Biochemist: The target is a PadR family transcriptional regulator from Nostocaceae: MAKHQFLLSSLEQDLLTLLRSHNGFYGLEILNVINQVRSKYKIKLLTCGSLYTTLGRMETQNFITSISSKTEKTPRRRYYTISQSGEEALKLIEEYRDRLASWSK

The starting nanobody, numbered sequentially along its chain, is: QVQLVESGGGLVQAGGSLRLSCAASRSTFRINYSGWYRQAPGKQRELVADISRLGDTGYADSVKGRFTIARDNAKNTAYLQMNSLKPEDTAVYYCNAILNGQPGKELWGQGTQVTVSS

A model of the two together, with the target as the first chain:
Amino acid sequence: MAKHQFLLSSLEQDLLTLLRSHNGFYGLEILNVINQVRSKYKIKLLTCGSLYTTLGRMETQNFITSISSKTEKTPRRRYYTISQSGEEALKLIEEYRDRLASWSK
Amino acid sequence: QVQLVESGGGLVQAGGSLRLSCAASRSTFRINYSGWYRQAPGKQRELVADISRLGDTGYADSVKGRFTIARDNAKNTAYLQMNSLKPEDTAVYYCNAILNGQPGKELWGQGTQVTVSS
């Protein structure tokens, strides 16, 4: 697929920012870390539903990947890592914001 | 290339103990997630224990209370302490890991044999 979905939601940018530095979290760890930070800045806490919906979409878009830690019969946890495409998407957003900030006529 | 190196396997009597080590040698990238799997002859590979980025541990029901997983960040090494070993713990034990700075990639060791005799 082409890279036409260049713009990321605020939560998607937060997730890529976290995973760029801290690979190997499972979903509830991600939730806990983001909400600890959000609480310090008085930002509305992230729900499990919103997180997992967004992680699923980002994995489908190849911005993140995961491994499943499972027994023979039952998955236990999924551990998430940023993909190379995810790193590139985050860098592109950062560059875009820099160009807006430096805009001159 | 980063390699995972397992050690500590061997032959032990039932009721004994072994400590397996998994090191990410020749790498500046930290082990963030680590897991131990085992595979007995004729069986599928199964998760034994894992430890998350923040240190949360998980264990298969068959090893709870007998096995302990830990990570030593200074040595960039994960450990599986196996106590009260039983013949049914006999298997090849494999470590795997997700390293910081290795996008989209989990690594596996080559395995170490653990044999528990009666």
């Amino acid at each position: 697929m082409a890279k036409h979905q260049f713009l990321l939601s605020s939560l998607e940018q937060d997730l890529l920012t976290l995973l760029r530095s801290h690979n190997g979290f499972y979903g509830l760890e991600i939730l806990n870390v983001i909400n600890q930070v959000r609480s310090k800045y008085k930002i509305k806490l992230l729900t499990c539903g919103s997180l997992y919906t967004t992680l699923g979409r980002m994995e489908t878009q190849n911005f993140i990947t995961s491994i499943s830690s499972k027994t023979e019969k039952t998955p236990r946890r999924r551990y998430y890592t940023i993909s190379q495409s995810g790193e590139e998407a985050l860098k592109l957003i950062e560059e875009y914001r820099d160009r807006l900030a430096s805009w001159s006529k | 290339q980063v390699q995972l190196v397992e050690s500590g396997g061997g032959l032990v009597q039932a009721g004994g103990s072994l400590r397996l080590s998994c090191a990410a040698s020749r790498s500046t990238f930290r082990i963030n997630y680590s897991g131990w799997y085992r595979q007995a002859p004729g069986k599928q590979r199964e998760l034994v224990a894992d430890i998350s980025r923040l240190g949360d541990t998980g264990y298969a029901d068959s090893v709870k209370g007998r096995f302990t997983i830990a990570r030593d960040n200074a040595k960039n090494t994960a450990y599986l302490q196996m106590n009260s070993l039983k013949p049914e713990d006999t298997a090849v034990y494999y470590c795997n890991a997700i390293l910081n700075g290795q996008p989209g990639k989990e690594l596996w060791g080559q395995g170490t044999q653990v044999t528990v005799s009666s």

Structural biologist: All the structures and shifts in binding here come from computation, not measurement.

Biochemist: Is the nanobody mutant with Y33Q and N100S predicted to be a stronger binder?

Structural biologist: No, far weaker, so the starting design remains the parent sequence, the one we build on. Y33 in CDR1 rests against target I67 and Y79, while N100 in CDR3 only grazes target S21 and N23. The mutant cannot be placed reliably on the target. Losing the aromatic packing is the likelier cause, though the two changes aren't separated.

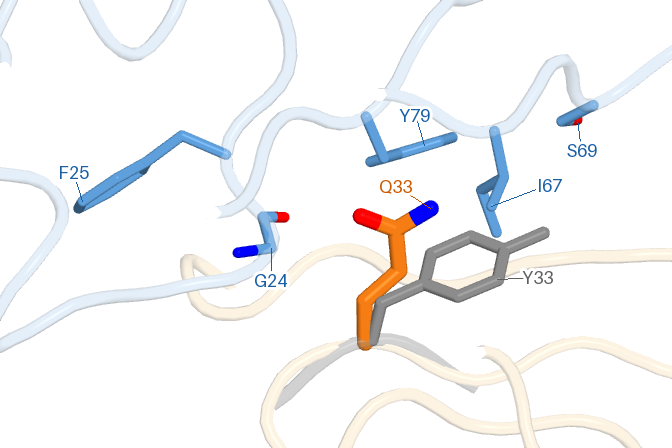
Y33Q overlaid on the parent pose near target I67 and Y79, with the old side chain gray, the new one orange and target residues blue. These views use one predicted model apiece and draw its polar contacts as dashes; the text goes by what most predictions agree on, which may be fewer bonds.

Biochemist: What verdict would you give R53G with D56N?

Structural biologist: Favourable; predicted binding goes up, and both CDR2 changes enter the parent sequence. Glycine gives up the arginine's hydrogen bond to target H22 and its packing against G24 and F25, but keeps the backbone hydrogen bond with G24. Binder D56 bonds to target Y26 but puts a negative charge beside target E29, whereas neutral N56 hydrogen-bonds to E29. Relief of that repulsion plausibly outweighs the lost contacts.

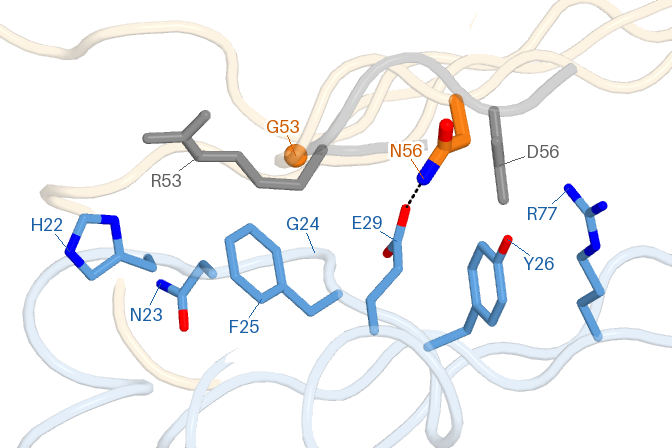
R53G and D56N with target H22, G24, F25, Y26 and E29.

Biochemist: Do D50S and L54R cost us anything in binding?

Structural biologist: Yes, the predicted loss is large, so we keep neither. In the parent's CDR2, D50 hydrogen-bonds to target S69 and Y79, and L54 lies against target F25 and E29. No dependable pose emerges for the mutant. Serine may be too short for those bonds, or arginine may suit the F25 surface poorly despite the acid nearby.

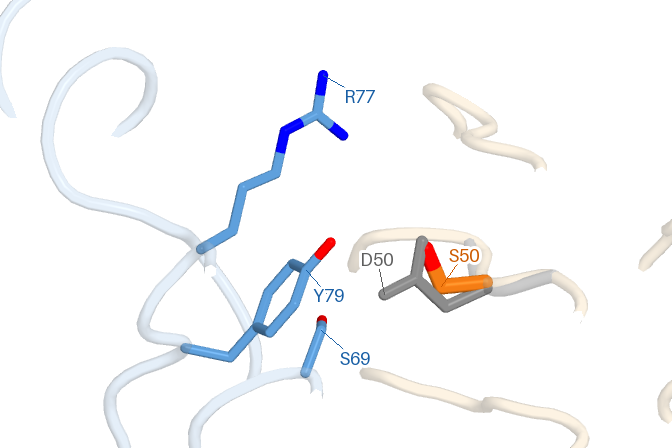
D50S overlaid on the parent pose near target S69, R77 and Y79.

Biochemist: Is the I98L mutant expected to bind more strongly?

Structural biologist: Yes, it's predicted to be stronger, and L98 joins the parent sequence. At this CDR3 position, isoleucine touches target N23, I67 and T81. Leucine keeps I67 and T81, while binder N32 gains a hydrogen bond to target N23. The two side chains are equal in size, so moving the branch point probably improves the fit.

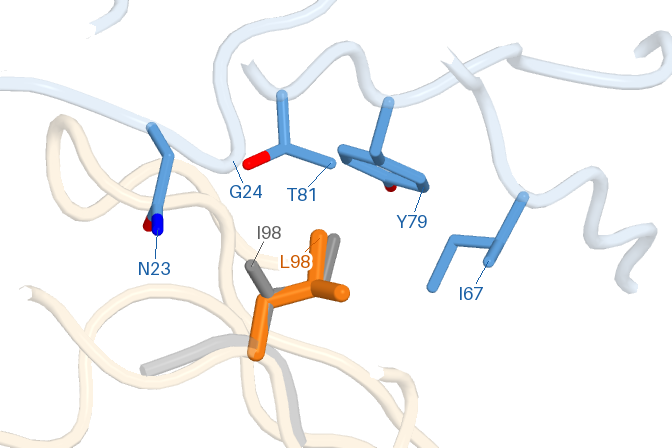
I98L with target N23, I67 and T81.

Biochemist: What's your verdict on T57W with L98M?

Structural biologist: Unfavourable; computed binding goes down, and the parent sequence stands. T57 in CDR2 only brushes target R77, while W57 makes a backbone hydrogen bond to it. M98 keeps the packing against target I67 and T81 and adds Y79. These added contacts don't explain the decline, and I can't assign it to either change.

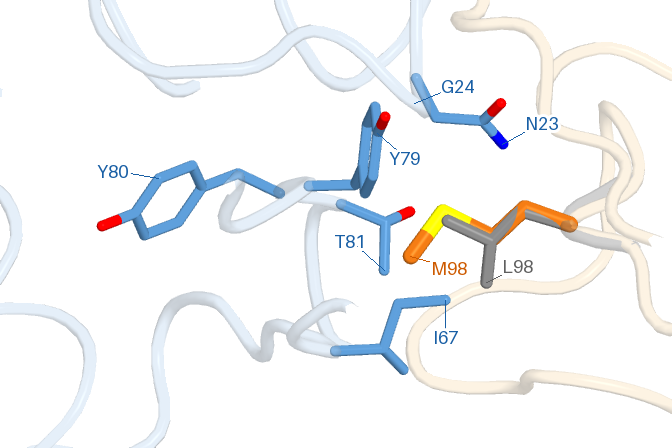
L98M with target I67, Y79 and T81.

Biochemist: Is there a binding cost to D50N with S52T?

Structural biologist: Yes, a heavy one in the prediction, so both are dropped. Binder D50 packs and hydrogen-bonds with target Y79. S52, also in CDR2, nestles against target Y26 and Y79 and bonds to E29. The mutant's placement is too uncertain to read contacts from. Both changes look conservative, but this patch may need the carboxylate, or lack room for threonine's extra methyl group.

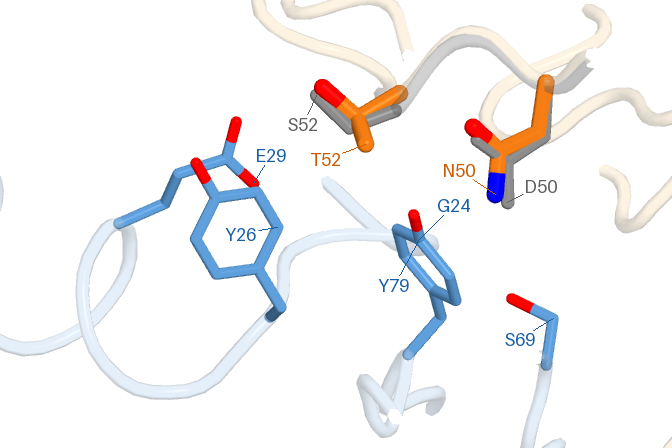
D50N and S52T overlaid on the parent pose near target Y26, E29 and Y79.

Biochemist: Do N32Q and G104Q make a stronger binder in the model?

Structural biologist: No, it's modelled as weaker, and we leave both behind. In CDR1, Q32 still touches target N23 but loses the hydrogen bond that N32 makes. In CDR3, G104 has a backbone-to-backbone hydrogen bond with target I82, whereas Q104 leans on target S83. Binder P103 also loses contact with target E87. A side chain at 104 may shift the loop, though the longer amide at 32 could matter too.

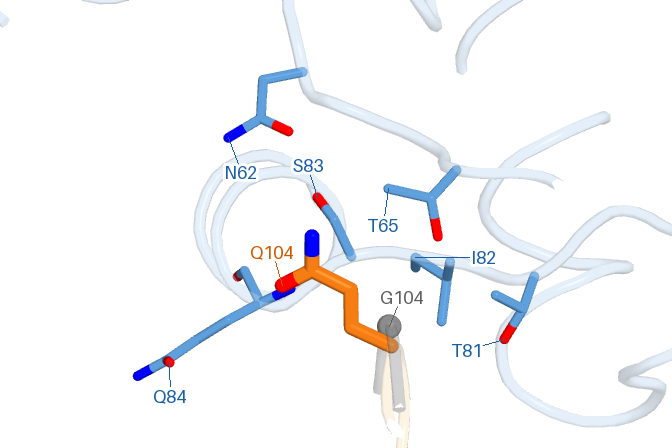
G104Q with target I82, S83 and Q84.

Biochemist: How would you judge N100Q?

Structural biologist: Neutral; predicted binding is flat, so N100 stays. Either amide at this CDR3 position merely skims target S21 and N23. Elsewhere, binder Y59 gains a backbone hydrogen bond to target R76, and binder P103 loses its packing against target E87. Position 100 seems too peripheral for the extra length to matter.

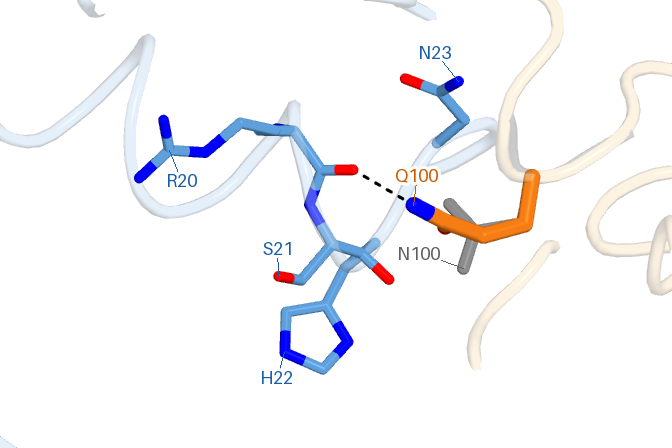
N100Q with target S21 and N23.

Biochemist: Do we give up any binding with G58D and P103W?

Structural biologist: No, the mutant gains predicted binding and becomes the parent sequence. G58 in CDR2 has no consistent partner, but D58 forms a salt bridge with target R76 and lies against R77. In CDR3, P103 touches target I82, S83, Q84 and E87. Tryptophan keeps S83 and Q84 and hydrogen-bonds to E87, and unlike proline it has NH groups to donate. Either change could drive the gain, which comes even though binder G104 loses its backbone bond with target I82.

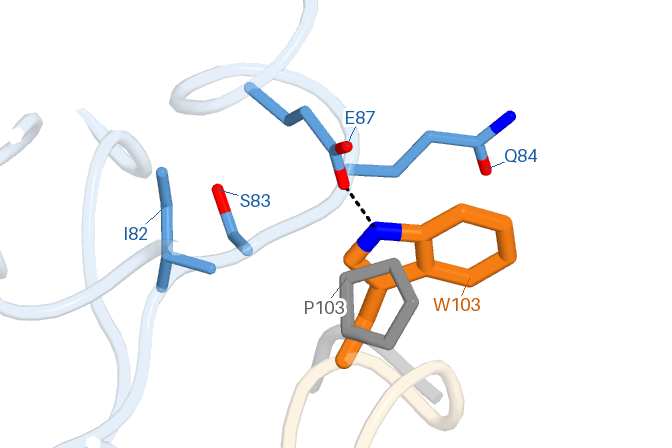
P103W with target I82, S83, Q84 and E87.

Biochemist: Should we expect stronger binding from S52N with G53L?

Structural biologist: No, predicted binding is far weaker, and the parent sequence is unchanged. S52 fits against target Y26 and Y79 and bonds to E29, while G53 pairs with the backbone of target G24. The model finds no trustworthy arrangement for the mutant. Since position 53 accommodates arginine in the starting design, I suspect crowding at 52, but leucine may contribute.

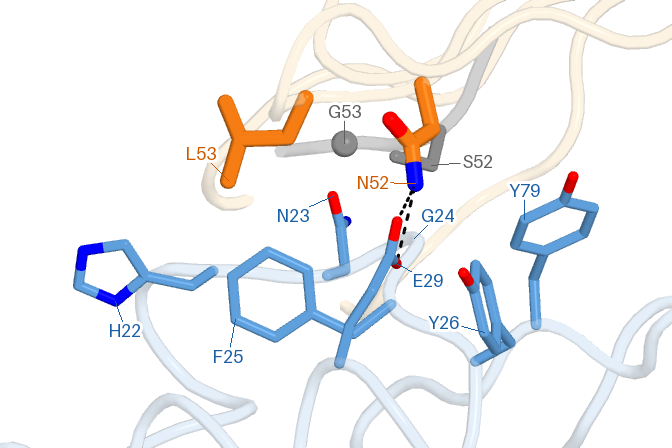
S52N and G53L overlaid on the parent pose near target G24, Y26, E29 and Y79.

Biochemist: What verdict does D58P get?

Structural biologist: Very unfavourable; computed binding falls sharply, so we keep D58. The salt bridge to target R76 and the packing against R77 disappear, leaving proline in faint contact with target R76 and Y79. Binder N56 also stops packing against target E29. This single change supports the value of an acid here, although proline may also distort the backbone.

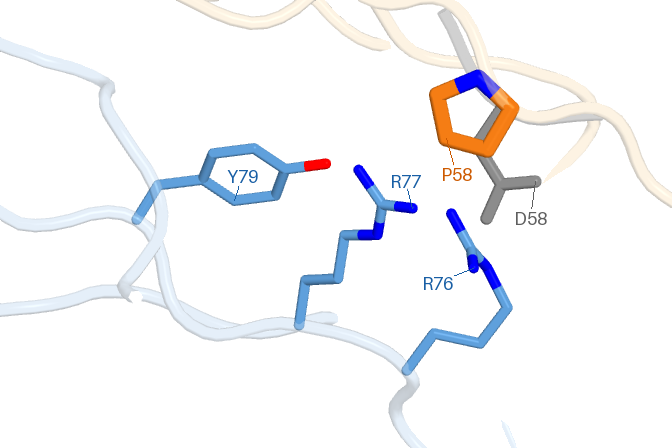
D58P with target R76, R77 and Y79.

Biochemist: Does N32D with L99A cost us any binding?

Structural biologist: No cost; predicted binding holds, but without a gain neither is carried forward. In the current parent, N32 simply rests against target N23, and D32 adds a hydrogen bond to it. L99 in CDR3 hardly reaches that same residue, while A99 makes a backbone hydrogen bond to it. Binder N56 also picks up packing against target Y26. The new bonds may only repay the cost of taking polar groups out of water.

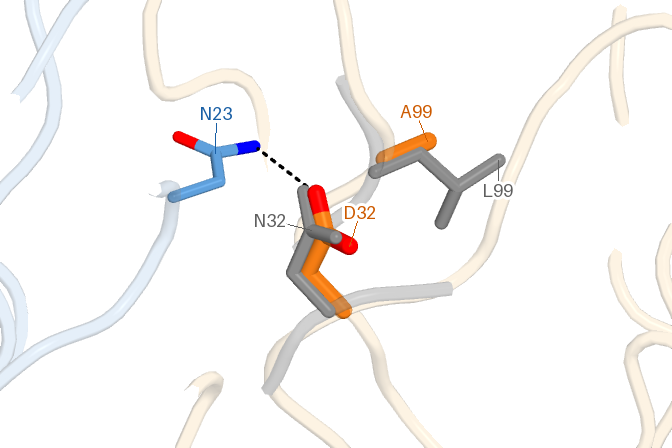
D32 and A99, from the changes N32D and L99A, with target N23.

Biochemist: Is the N56R mutant a stronger binder by prediction?

Structural biologist: No, it's predicted to be weaker, so N56 remains. Asparagine both hydrogen-bonds to target E29 and packs against it. Arginine lies along target Y26 and E29, but forms neither that bond nor a salt bridge. A short, well-placed donor apparently serves better here than an opposite charge on a long side chain.

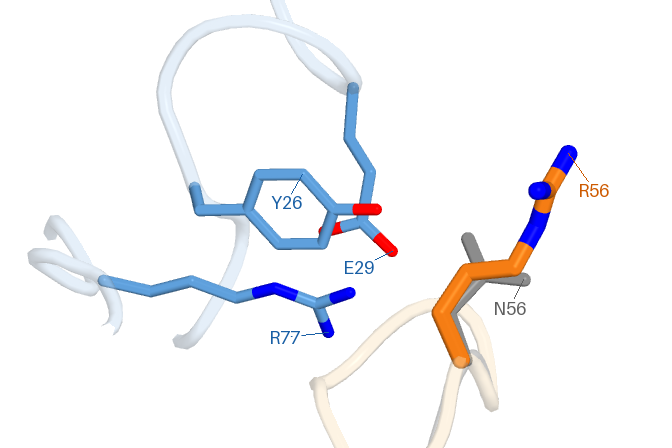
N56R with target Y26, E29 and R77.

Biochemist: How do you rate L98T with L99E?

Structural biologist: Strongly unfavourable; modelled binding drops a long way, and both are discarded. T98 still touches target I67, as leucine does. E99 turns a glancing contact with target N23 into a backbone hydrogen bond, and binder N32 gains a bond to that residue's backbone. The contacts alone don't account for the loss. Smaller, polar threonine may cover I67 poorly, or the new charge may be unwelcome.

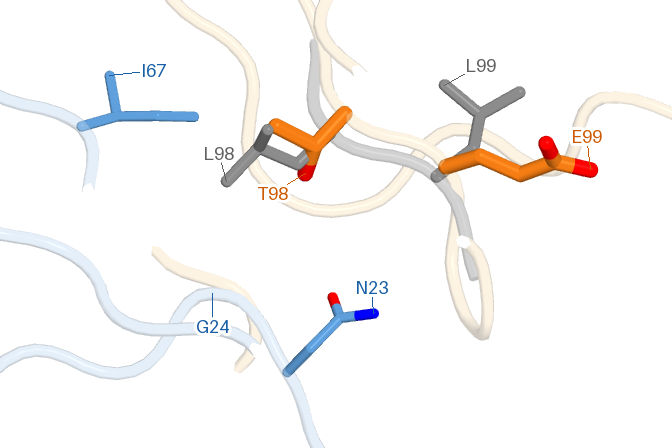
L98T and L99E with target N23, G24 and I67.

Biochemist: Does Y59F carry a binding penalty?

Structural biologist: No, computed binding stays about level, and the parent sequence keeps Y59. This CDR2 tyrosine has only slight contact with target R76, while phenylalanine makes a backbone hydrogen bond to it. That bond needs no ring hydroxyl, which suggests the hydroxyl contributes little at this interface.

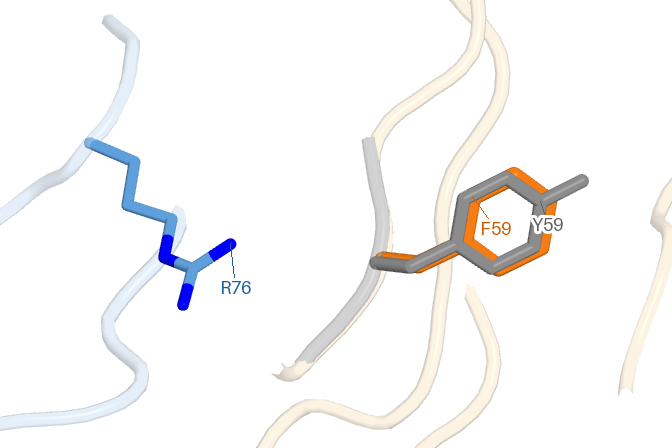
Y59F with target R76.

Biochemist: Is predicted binding stronger with W103D and G104L?

Structural biologist: No, the model makes it much weaker, so neither is adopted. W103 covers target S83 and Q84 and bonds to E87, whereas D103 scarcely reaches Q84. L104, like the glycine, only grazes target T81 and I82. Farther away, binder D50 gains a bond to target S69, but binder D50 and D58 lose their packing against target Y79 and R77, respectively. Replacing a broad ring with a small acid near target E87 is a plausible cause, though leucine may share the blame.

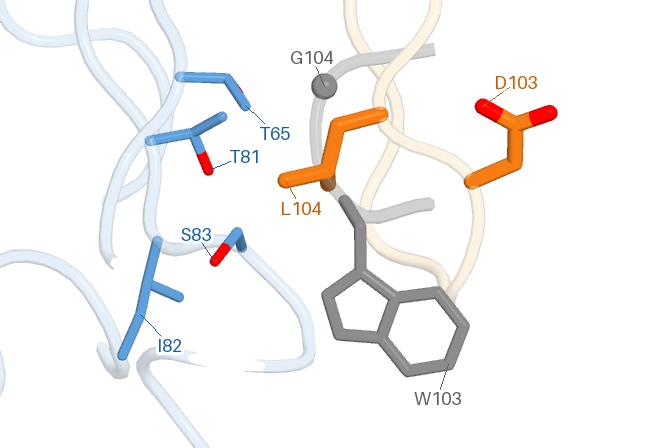
W103D and G104L near target T81, I82 and S83, with the parent overlaid on the mutant's pose.

Biochemist: What verdict would you give S52G with W103Y?

Structural biologist: Unfavourable; predicted binding goes down steeply, and we retain the parent sequence. G52 loses serine's packing against target Y26 and Y79 and its bond to E29, leaving only marginal contacts, although binder N56 now touches target Y26. Y103 preserves tryptophan's bond to target E87 and packs against I82, S83, Q84 and E87. That points toward the missing serine, without isolating it.

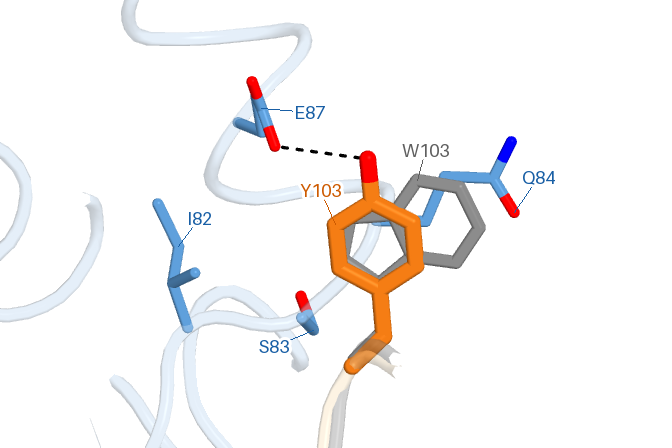
W103Y with target I82, S83, Q84 and E87.

Biochemist: Which design comes out best overall?

Structural biologist: The one carrying R53G, D56N, G58D, I98L and P103W. It is predicted to bind far better than the starting nanobody, with a confidently modelled interface. Its sequence is: QVQLVESGGGLVQAGGSLRLSCAASRSTFRINYSGWYRQAPGKQRELVADISGLGNTDYADSVKGRFTIARDNAKNTAYLQMNSLKPEDTAVYYCNALLNGQWGKELWGQGTQVTVSS

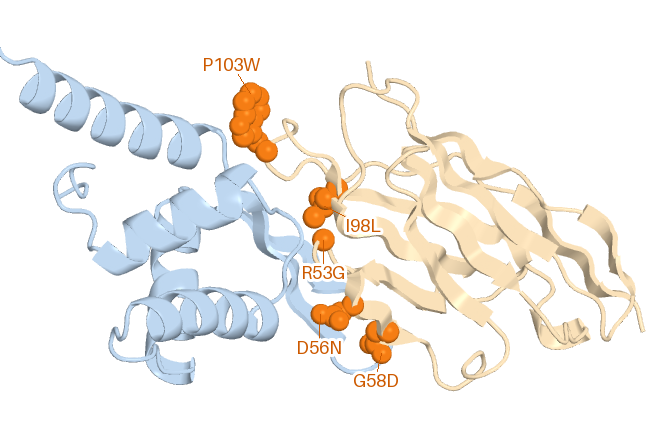
The whole final complex, with the target pale blue, the binder pale orange and side chains that differ from the start as orange spheres.

Biochemist: So what does this target want from a binder?

Structural biologist: The predictions favour a closely fitted CDR2. That means aspartate at 50 to bond with target Y79, serine at 52 against target Y26, Y79 and E29, and leucine at 54 on target F25. Glycine suffices at 53 for the backbone bond to target G24. Local charge seems to matter too, with a neutral amide favoured at 56 beside target E29 and an acid at 58 facing target R76.

Around target I67, the favoured design offers tyrosine at 33 and leucine at 98. At 103 it has a large aromatic side chain that covers target S83 and Q84 and can donate a hydrogen bond to E87. Binder positions 59 and 100 tolerate conservative changes.

The predictions argue against proline at 58 and arginine at 56. With less certainty, because the changes come in pairs, they also discourage acids at 56 or 103, resizing S52, replacing Y33, D50, L54 or G104, and making 98 polar. Extra contacts alone are a poor guide, since several mutants add hydrogen bonds with no predicted gain in binding.